Scientist: The target is subtilisin-like protease SBT3.11 from flowering plants, possibly just one domain of it: MSGQSTAVHIVYTERPHNEEPEAYHIRTLASVLGSQDAAREALVYSYKNAASGFSARLTSDQVAEIAKQPGVLQVVQSGNNKLHSGGGAARLH

The starting design is an 88-residue minibinder: SARERREREALRQAEERVRNYAELAPELTPRVKRVVFRSVRELLGIMSPGRADRVAEALIRYAEGYGENGAALIEVIREWRRRLRAAQ

Modelled complex:
């Protein structure tokens, strides 16, 4: 059993220079999740070409850490789950 | 063909961008909205002009179902279509 539930989040990023988008997304996820294998398991979709970002299954603690990573502009929860009004957007504070 | 696969993937990505934008627009920062707008224009640009125009029409109709949340993106797509048609 997981001690903390995950939900799908959309992670909006700047476009990486001199790096393939998916490699950047995996590296960013791995720096928070602890390994490339964990990153690949959590990754749902990597937006390539014109769009720069990805979606992944993340806990709320992992979201806070992802929001601090270089190039990450905003993290929002996807789907029918409510966004947290009191502190859901990465722009707060 | 490789070209057709690339265009179908661009279509899929554009649809997901528009859906996510329409669902999340009130929570997105102005900078992120601009990133989304640029990405939708670029994805349409991967396609042939005729296909891109048909896809843009479909994306507008889809976003219209989200009311005010879709309005800004609809205007971005409409402006892109006008420029495409002017270049023909």
């Amino acid at each position: 059993m997981s001690g903390q539930s995950t939900a799908v989040h959309i992670v909006y990023t700047e476009r990486p220079h001199n790096e393939e988008p998916e490699a950047y997304h995996i590296r960013t996820l791995a720096s928070v999740l602890g390994s490339q294998d964990a990153a690949r398991e959590a990754l749902v979709y990597s937006y390539k070409n014109a769009a720069s970002g990805f979606s992944a299954r993340l806990t709320s603690d992992q979201v806070a850490e992802i929001a601090k990573q270089p190039g990450v502009l905003q993290v929002v929860q996807s789907g029918n789950n409510k966004l947290h009004s009191g502190g859901g957007a990465a722009r707060l504070h | 063909s490789a070209r057709e696969r690339r265009e179908r993937e661009a279509l899929r990505q554009a649809e997901e961008r528009v859906r996510n934008y329409a669902e999340l627009a009130p929570e997105l920062t102005p900078r992120v909205k601009r990133v989304v707008f640029r990405s939708v224009r670029e994805l349409l640009g991967i396609m042939s002009p005729g296909r891109a125009d048909r896809v843009a029409e479909a994306l507008i109709r889809y976003a219209e179902g989200y009311g005010e949340n879709g309005a800004a993106l609809i205007e971005v797509i409409r402006e892109w279509r006008r420029r495409l048609r002017a270049a023909q």

How does it sit?

Colleague: All structures and outcomes here are computed, not measured. Binder helix 1 runs across target Y45, Y47, I10 and V76. The following loop hydrogen-bonds to target Q74 through its backbone, and helix 2 covers target Y12, L73 and the N49 to A51 loop, forming salt bridges with target E14 and R15.

Scientist: Take binder mutations L28S and V35N. Loop residue L28 rests on target Y12 and V76, while V35 in helix 2 grazes target T13 and L73.

Colleague: The mutant is far less likely to bind, by the model, and has no reliable placement. Serine probably cannot cover that hydrophobic patch, though V35N may share the blame.

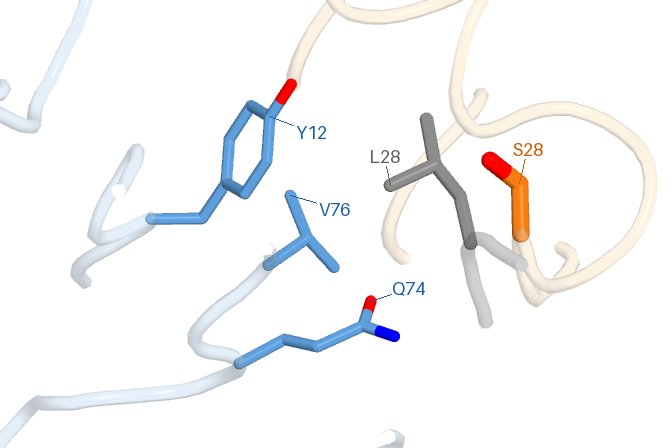
L28S overlaid on the earlier design's pose, with the old side chain gray, the new one orange and target Y12, Q74 and V76 blue. The close-ups each come from a single predicted structure, whose polar contacts are dashed; some don't hold up in repeat predictions, and the text doesn't count them.

Scientist: What about R5E, R17Y and N20G in helix 1? R5 has no lasting contact, R17 leans on target Y47, and N20 touches target I10 and hydrogen-bonds to Y47.

Colleague: That comes out behind in the prediction. Y17 reaches target Y12, Y47 and the S52 backbone, but G20 loses the Y47 hydrogen bond. Glycine may also loosen the helix.

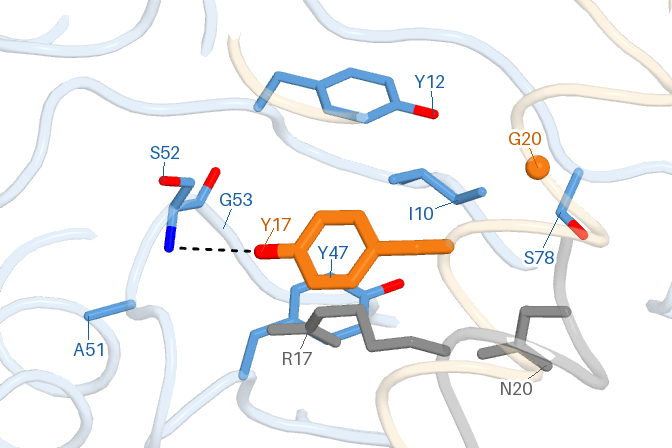
R17Y and N20G near target I10, Y12, Y47 and S52.

Scientist: And L24N, V35E and W80Y? L24 in helix 1 sits on target V76, V35 skims the target, and W80 in helix 4 has no steady contact.

Colleague: They are predicted to weaken binding greatly. No dependable complex emerges, but polar groups at 24 and 35 may be costly to bury beside hydrophobic target residues.

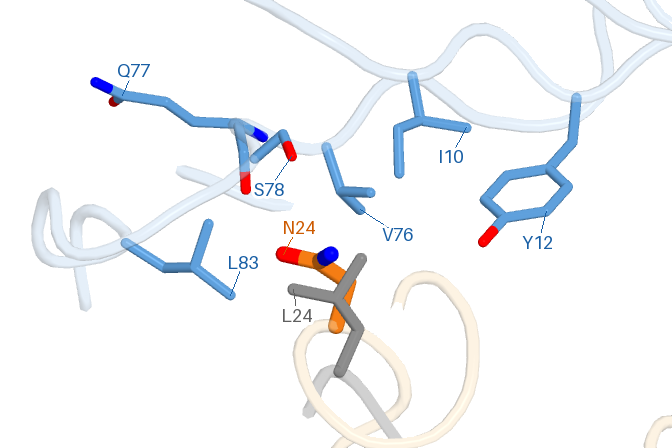
L24N overlaid on the earlier design's pose, near target I10, Y12 and V76.

Scientist: Suppose L28V comes with E42M. L28 covers target Y12 and V76, and E42 in helix 2 touches target A50 and forms the salt bridge with R15.

Colleague: This is expected to be a much weaker binder, with no trustworthy arrangement. Methionine cannot form a salt bridge and valine has less reach than leucine, so either could be responsible.

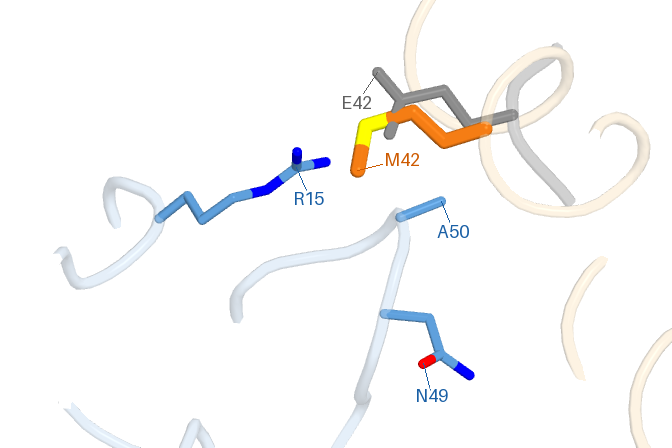
E42M overlaid on the earlier design's pose, near target R15, N49 and A50.

Scientist: How about E16S and E27Q in helix 1? E16 lies against target Y47 and hydrogen-bonds to it, while the E27 backbone bonds to target Q74.

Colleague: The mutant comes out ahead in the prediction and becomes the incumbent. Both positions keep their contacts, the binder shifts, and L24 now also meets target I10. That extra packing may help, though neither mutation can be credited alone.

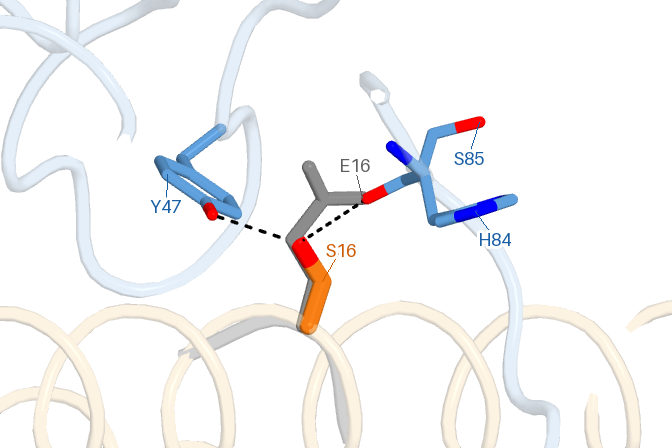
E16S near target Y47, H84 and S85, with the old binder overlaid on the new pose.

Scientist: Consider Q13N and L24I. Q13 in helix 1 rests on target Y45, and L24 on target I10 and V76.

Colleague: The pair is predicted to be strongly deleterious, leaving the placement uncertain. Asparagine may fall short of Y45, and isoleucine, branched near the backbone, may fit differently from leucine.

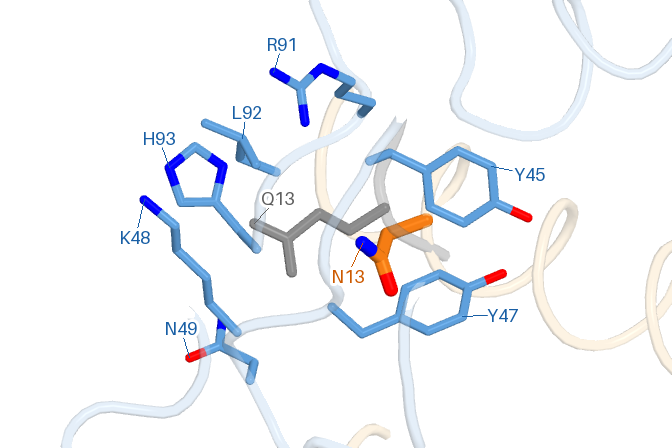
Q13N near target Y45, Y47 and N49.

Scientist: What if L24I comes with S16T instead? L24 has the same partners, and S16 touches and hydrogen-bonds to target Y47.

Colleague: It falls far behind in the prediction. I24 meets target Y12 and V76, T16 loses the hydrogen bond, and binder Q13 leaves target Y45. Two beta-branched residues may seat helix 1 poorly.

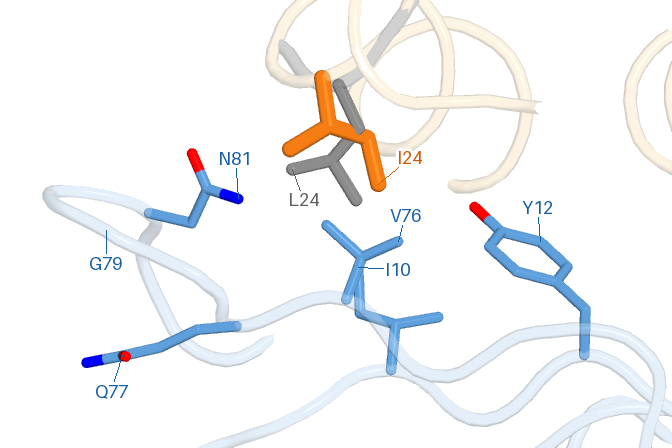
L24I near target I10, Y12 and V76.

Scientist: And S16Y with R38E? S16 bonds to target Y47, and R38 in helix 2 sits near the similarly charged target R15.

Colleague: Together they are predicted to be neutral, so the incumbent stays. Y16 lies on target Y45, E38 has no steady partner, and binder Q13 gains target N49. New packing or reduced repulsion might offset the lost Y47 bond.

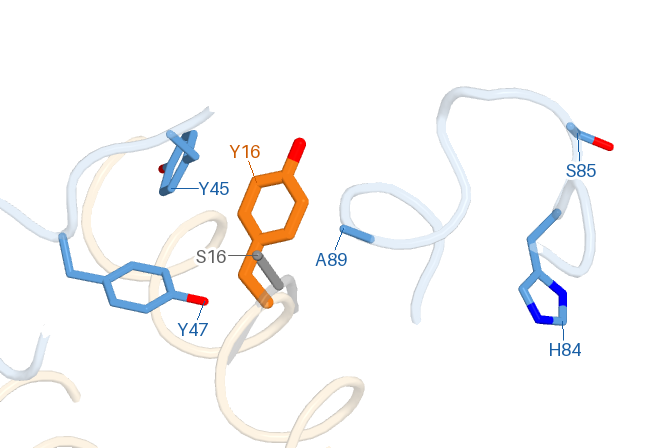
S16Y near target Y45, Y47 and H84.

Scientist: Take S16E, S39F and G65E. S16 holds target Y47, S39 in helix 2 brushes target A50 and S52, and G65 in helix 3 has no regular contact.

Colleague: By the model, binding becomes much less likely, and no reliable complex forms. The starting design accommodates E16, so suspicion falls on phenylalanine crowding the target, or on G65E.

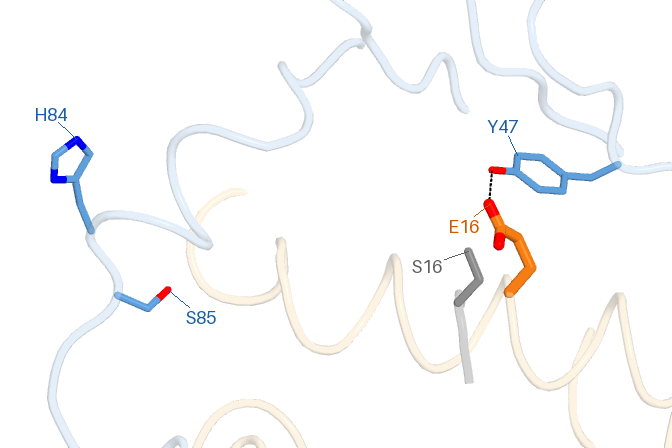
S16E near target Y47, H84 and S85.

Scientist: What of I46V, Y62F and G65Q? I46 in helix 2 touches target N49, while the other two, in helix 3, have no stable contacts.

Colleague: The mutant is expected to be a weaker binder. None of the new residues holds the target, which suggests valine is too short to reach N49.

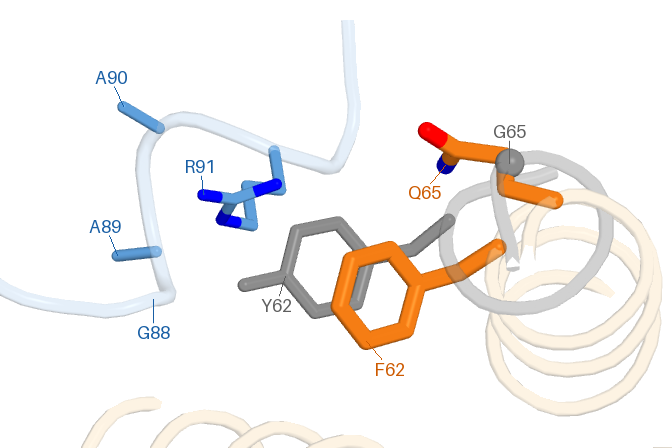
Y62F and G65Q with target G88, A89, A90 and R91.

Scientist: How do S39A, L43N and I46L fare in helix 2? S39 grazes target A50 and S52, and both L43 and I46 lean on target N49.

Colleague: They are predicted to strengthen binding, and all three carry forward. N43 adds a hydrogen bond to N49, L46 keeps its packing, and A39 remains marginal. Binder Q13 gains N49 too, while L24 loses target I10. Pairing amide with amide plausibly helps, but that mutation is not isolated.

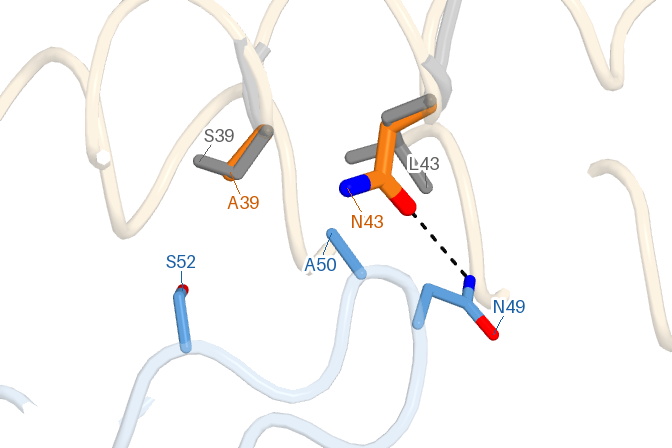
L43N and S39A near target N49, A50 and S52.

Scientist: Consider E9Q, R19Y and T29Q. In helix 1, E9 hydrogen-bonds to target Y45 and R19 skims target G86 to G88. The backbone of loop residue T29 bonds to target Q74.

Colleague: The prediction puts this far behind the incumbent, without a convincing placement. Glutamine may accept the Y45 hydroxyl's hydrogen bond less well than glutamate, though the other mutations could matter.

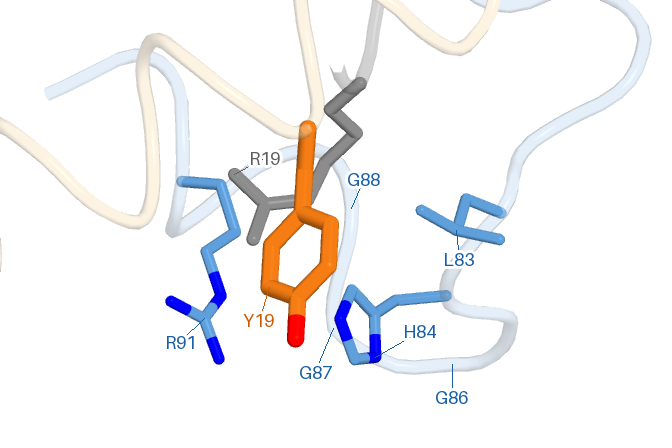
R19Y near target L83, G86, G87 and G88.

Scientist: And S16P with V35T? S16 bonds to target Y47, and V35 lightly touches target T13, S52 and L73.

Colleague: Much weaker binding is expected. T35 settles against S52 and L73, but P16 hardly reaches Y47, and binder E9 and Q13 lose their tyrosine contacts. Proline lacks a backbone amide hydrogen and probably distorts helix 1.

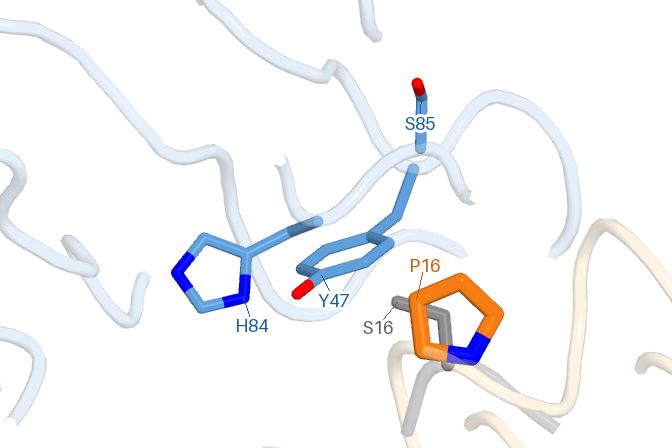
S16P near target Y47, H84 and S85.

Scientist: What about Q13H, S16D and E42R? Q13 now touches target Y45, Y47 and N49, bonding to the N49 backbone. S16 holds target Y47, and E42 pairs with target R15.

Colleague: That set is predicted to be severely deleterious. H13 only grazes Y45, D16 loses contact, and R42 presses against R15. The binder shifts, and its E9 and N43 hydrogen bonds disappear. Charge repulsion and a loosened helix 1 could both contribute.

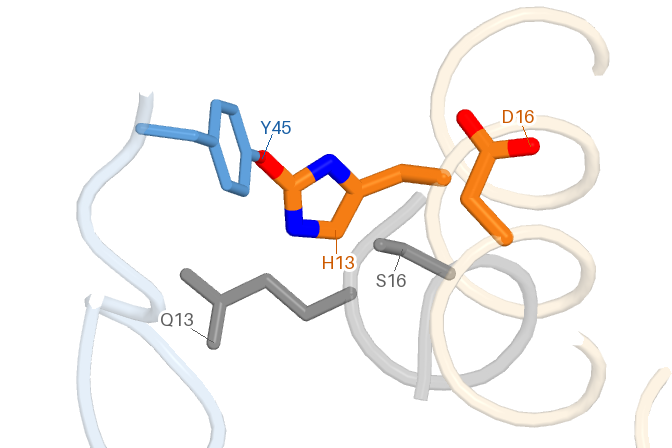
Q13H and S16D near target Y45, with the old binder overlaid on the new pose.

Scientist: Suppose L28S comes with R31L. L28 covers target Y12 and V76, and R31 in helix 2 lies along target L73 and E14, forming a salt bridge with the latter.

Colleague: The model makes this mutant far less likely to bind and cannot place it reliably. Losing hydrophobic cover and a charge pair is the probable cause. Every L28 replacement so far fares badly, though never as a lone mutation.

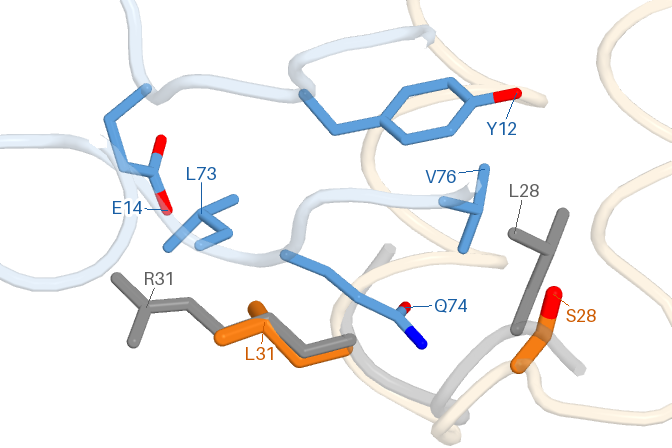
R31L and L28S overlaid on the earlier design's pose, near target Y12, E14, L73 and V76.

Scientist: Take E9D and L24F. E9 bonds to target Y45, and L24 rests on target V76.

Colleague: They are predicted to weaken binding sharply. F24 spreads over target I10, V76, Q77 and S78, while D9 loses the hydrogen bond. Aspartate may be too short, or the ring may fit poorly despite its wider contact.

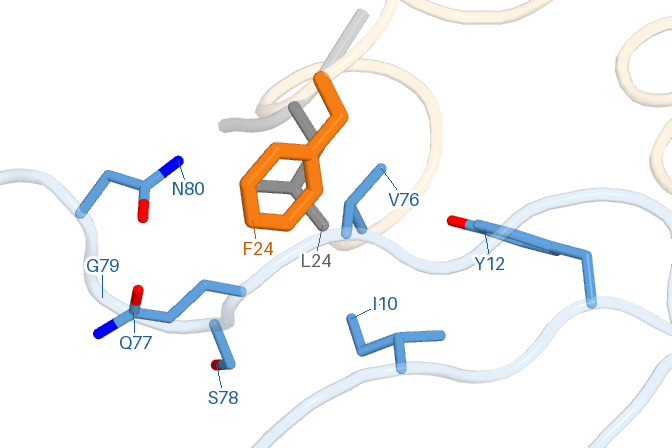
L24F near target I10, V76, Q77 and S78.

Scientist: How about R17N and V40I? R17 lies on target Y47 and now hydrogen-bonds to target S52 and the N49 backbone. V40 in helix 2 has no lasting contact.

Colleague: This mutant is more likely to bind, by the model, and becomes the incumbent. N17 keeps only the Y47 packing, and I40 has no steady partner. Binder R38 gains a bond to the target A50 backbone but approaches target R15. These contacts do not clearly explain the gain.

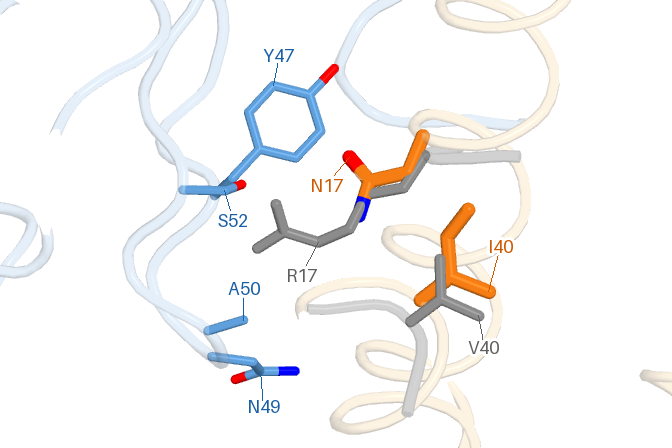
R17N and V40I with target Y47, N49, A50 and S52.

Scientist: And E9A with N17R? E9 bonds to target Y45, and N17 leans on target Y47.

Colleague: It comes out far behind in the prediction. R17 bonds to target S52 and the A50 backbone, but A9 loses contact, the binder shifts, and its R38 loses the A50 bond. Earlier incumbents tolerate R17, so the missing Y45 bond is the likelier main cause.

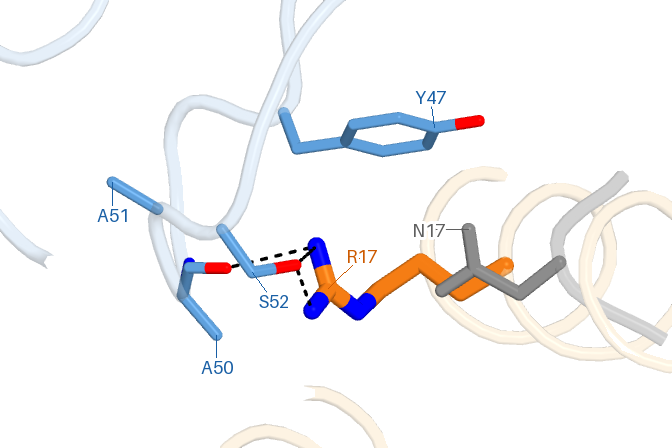
N17R near target Y47, A50 and S52.

Scientist: Which design is best overall?

Colleague: The incumbent carrying E16S, R17N, E27Q, S39A, V40I, L43N and I46L, which is expected to be a much stronger binder than the start and has a confidently modelled interface: SARERREREALRQAESNVRNYAELAPQLTPRVKRVVFRAIRENLGLMSPGRADRVAEALIRYAEGYGENGAALIEVIREWRRRLRAAQ

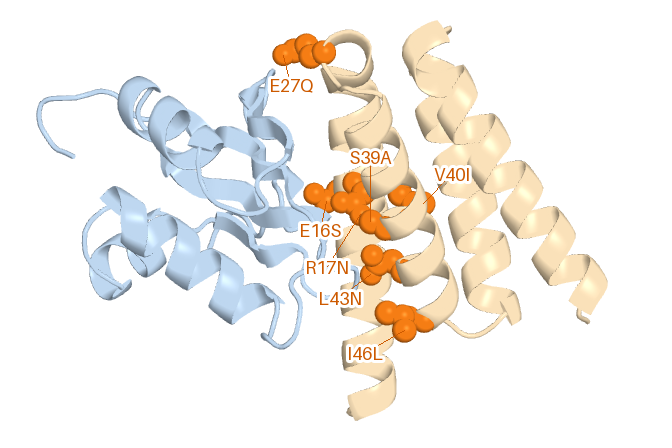
The whole final complex, with the target pale blue, the binder pale orange and side chains that differ from the start as orange spheres.

Scientist: So what does this target want from a binder?

Colleague: The mutations come in groups, so single-position preferences are inferences. Along target Y45 and Y47, the predictions favor hydrogen-bonding side chains of suitable reach: binder E9, Q13, S16 and N20, with N17 packing alongside. Position 16 has some latitude, since tyrosine is neutral there when paired with R38E. Over target Y12 and V76, they favor leucines at binder 24 and 28, beside V32 and V36, with the backbone at 27 and 29 bonding to target Q74. In helix 2, they favor R31 opposite target E14, E42 opposite target R15, and N43 and L46 against target N49.

They disfavor mutants that shorten or neutralize binder E9, replace L24 or L28, put proline or glycine into the contact face of helix 1, add bulk at 39, or break either salt bridge.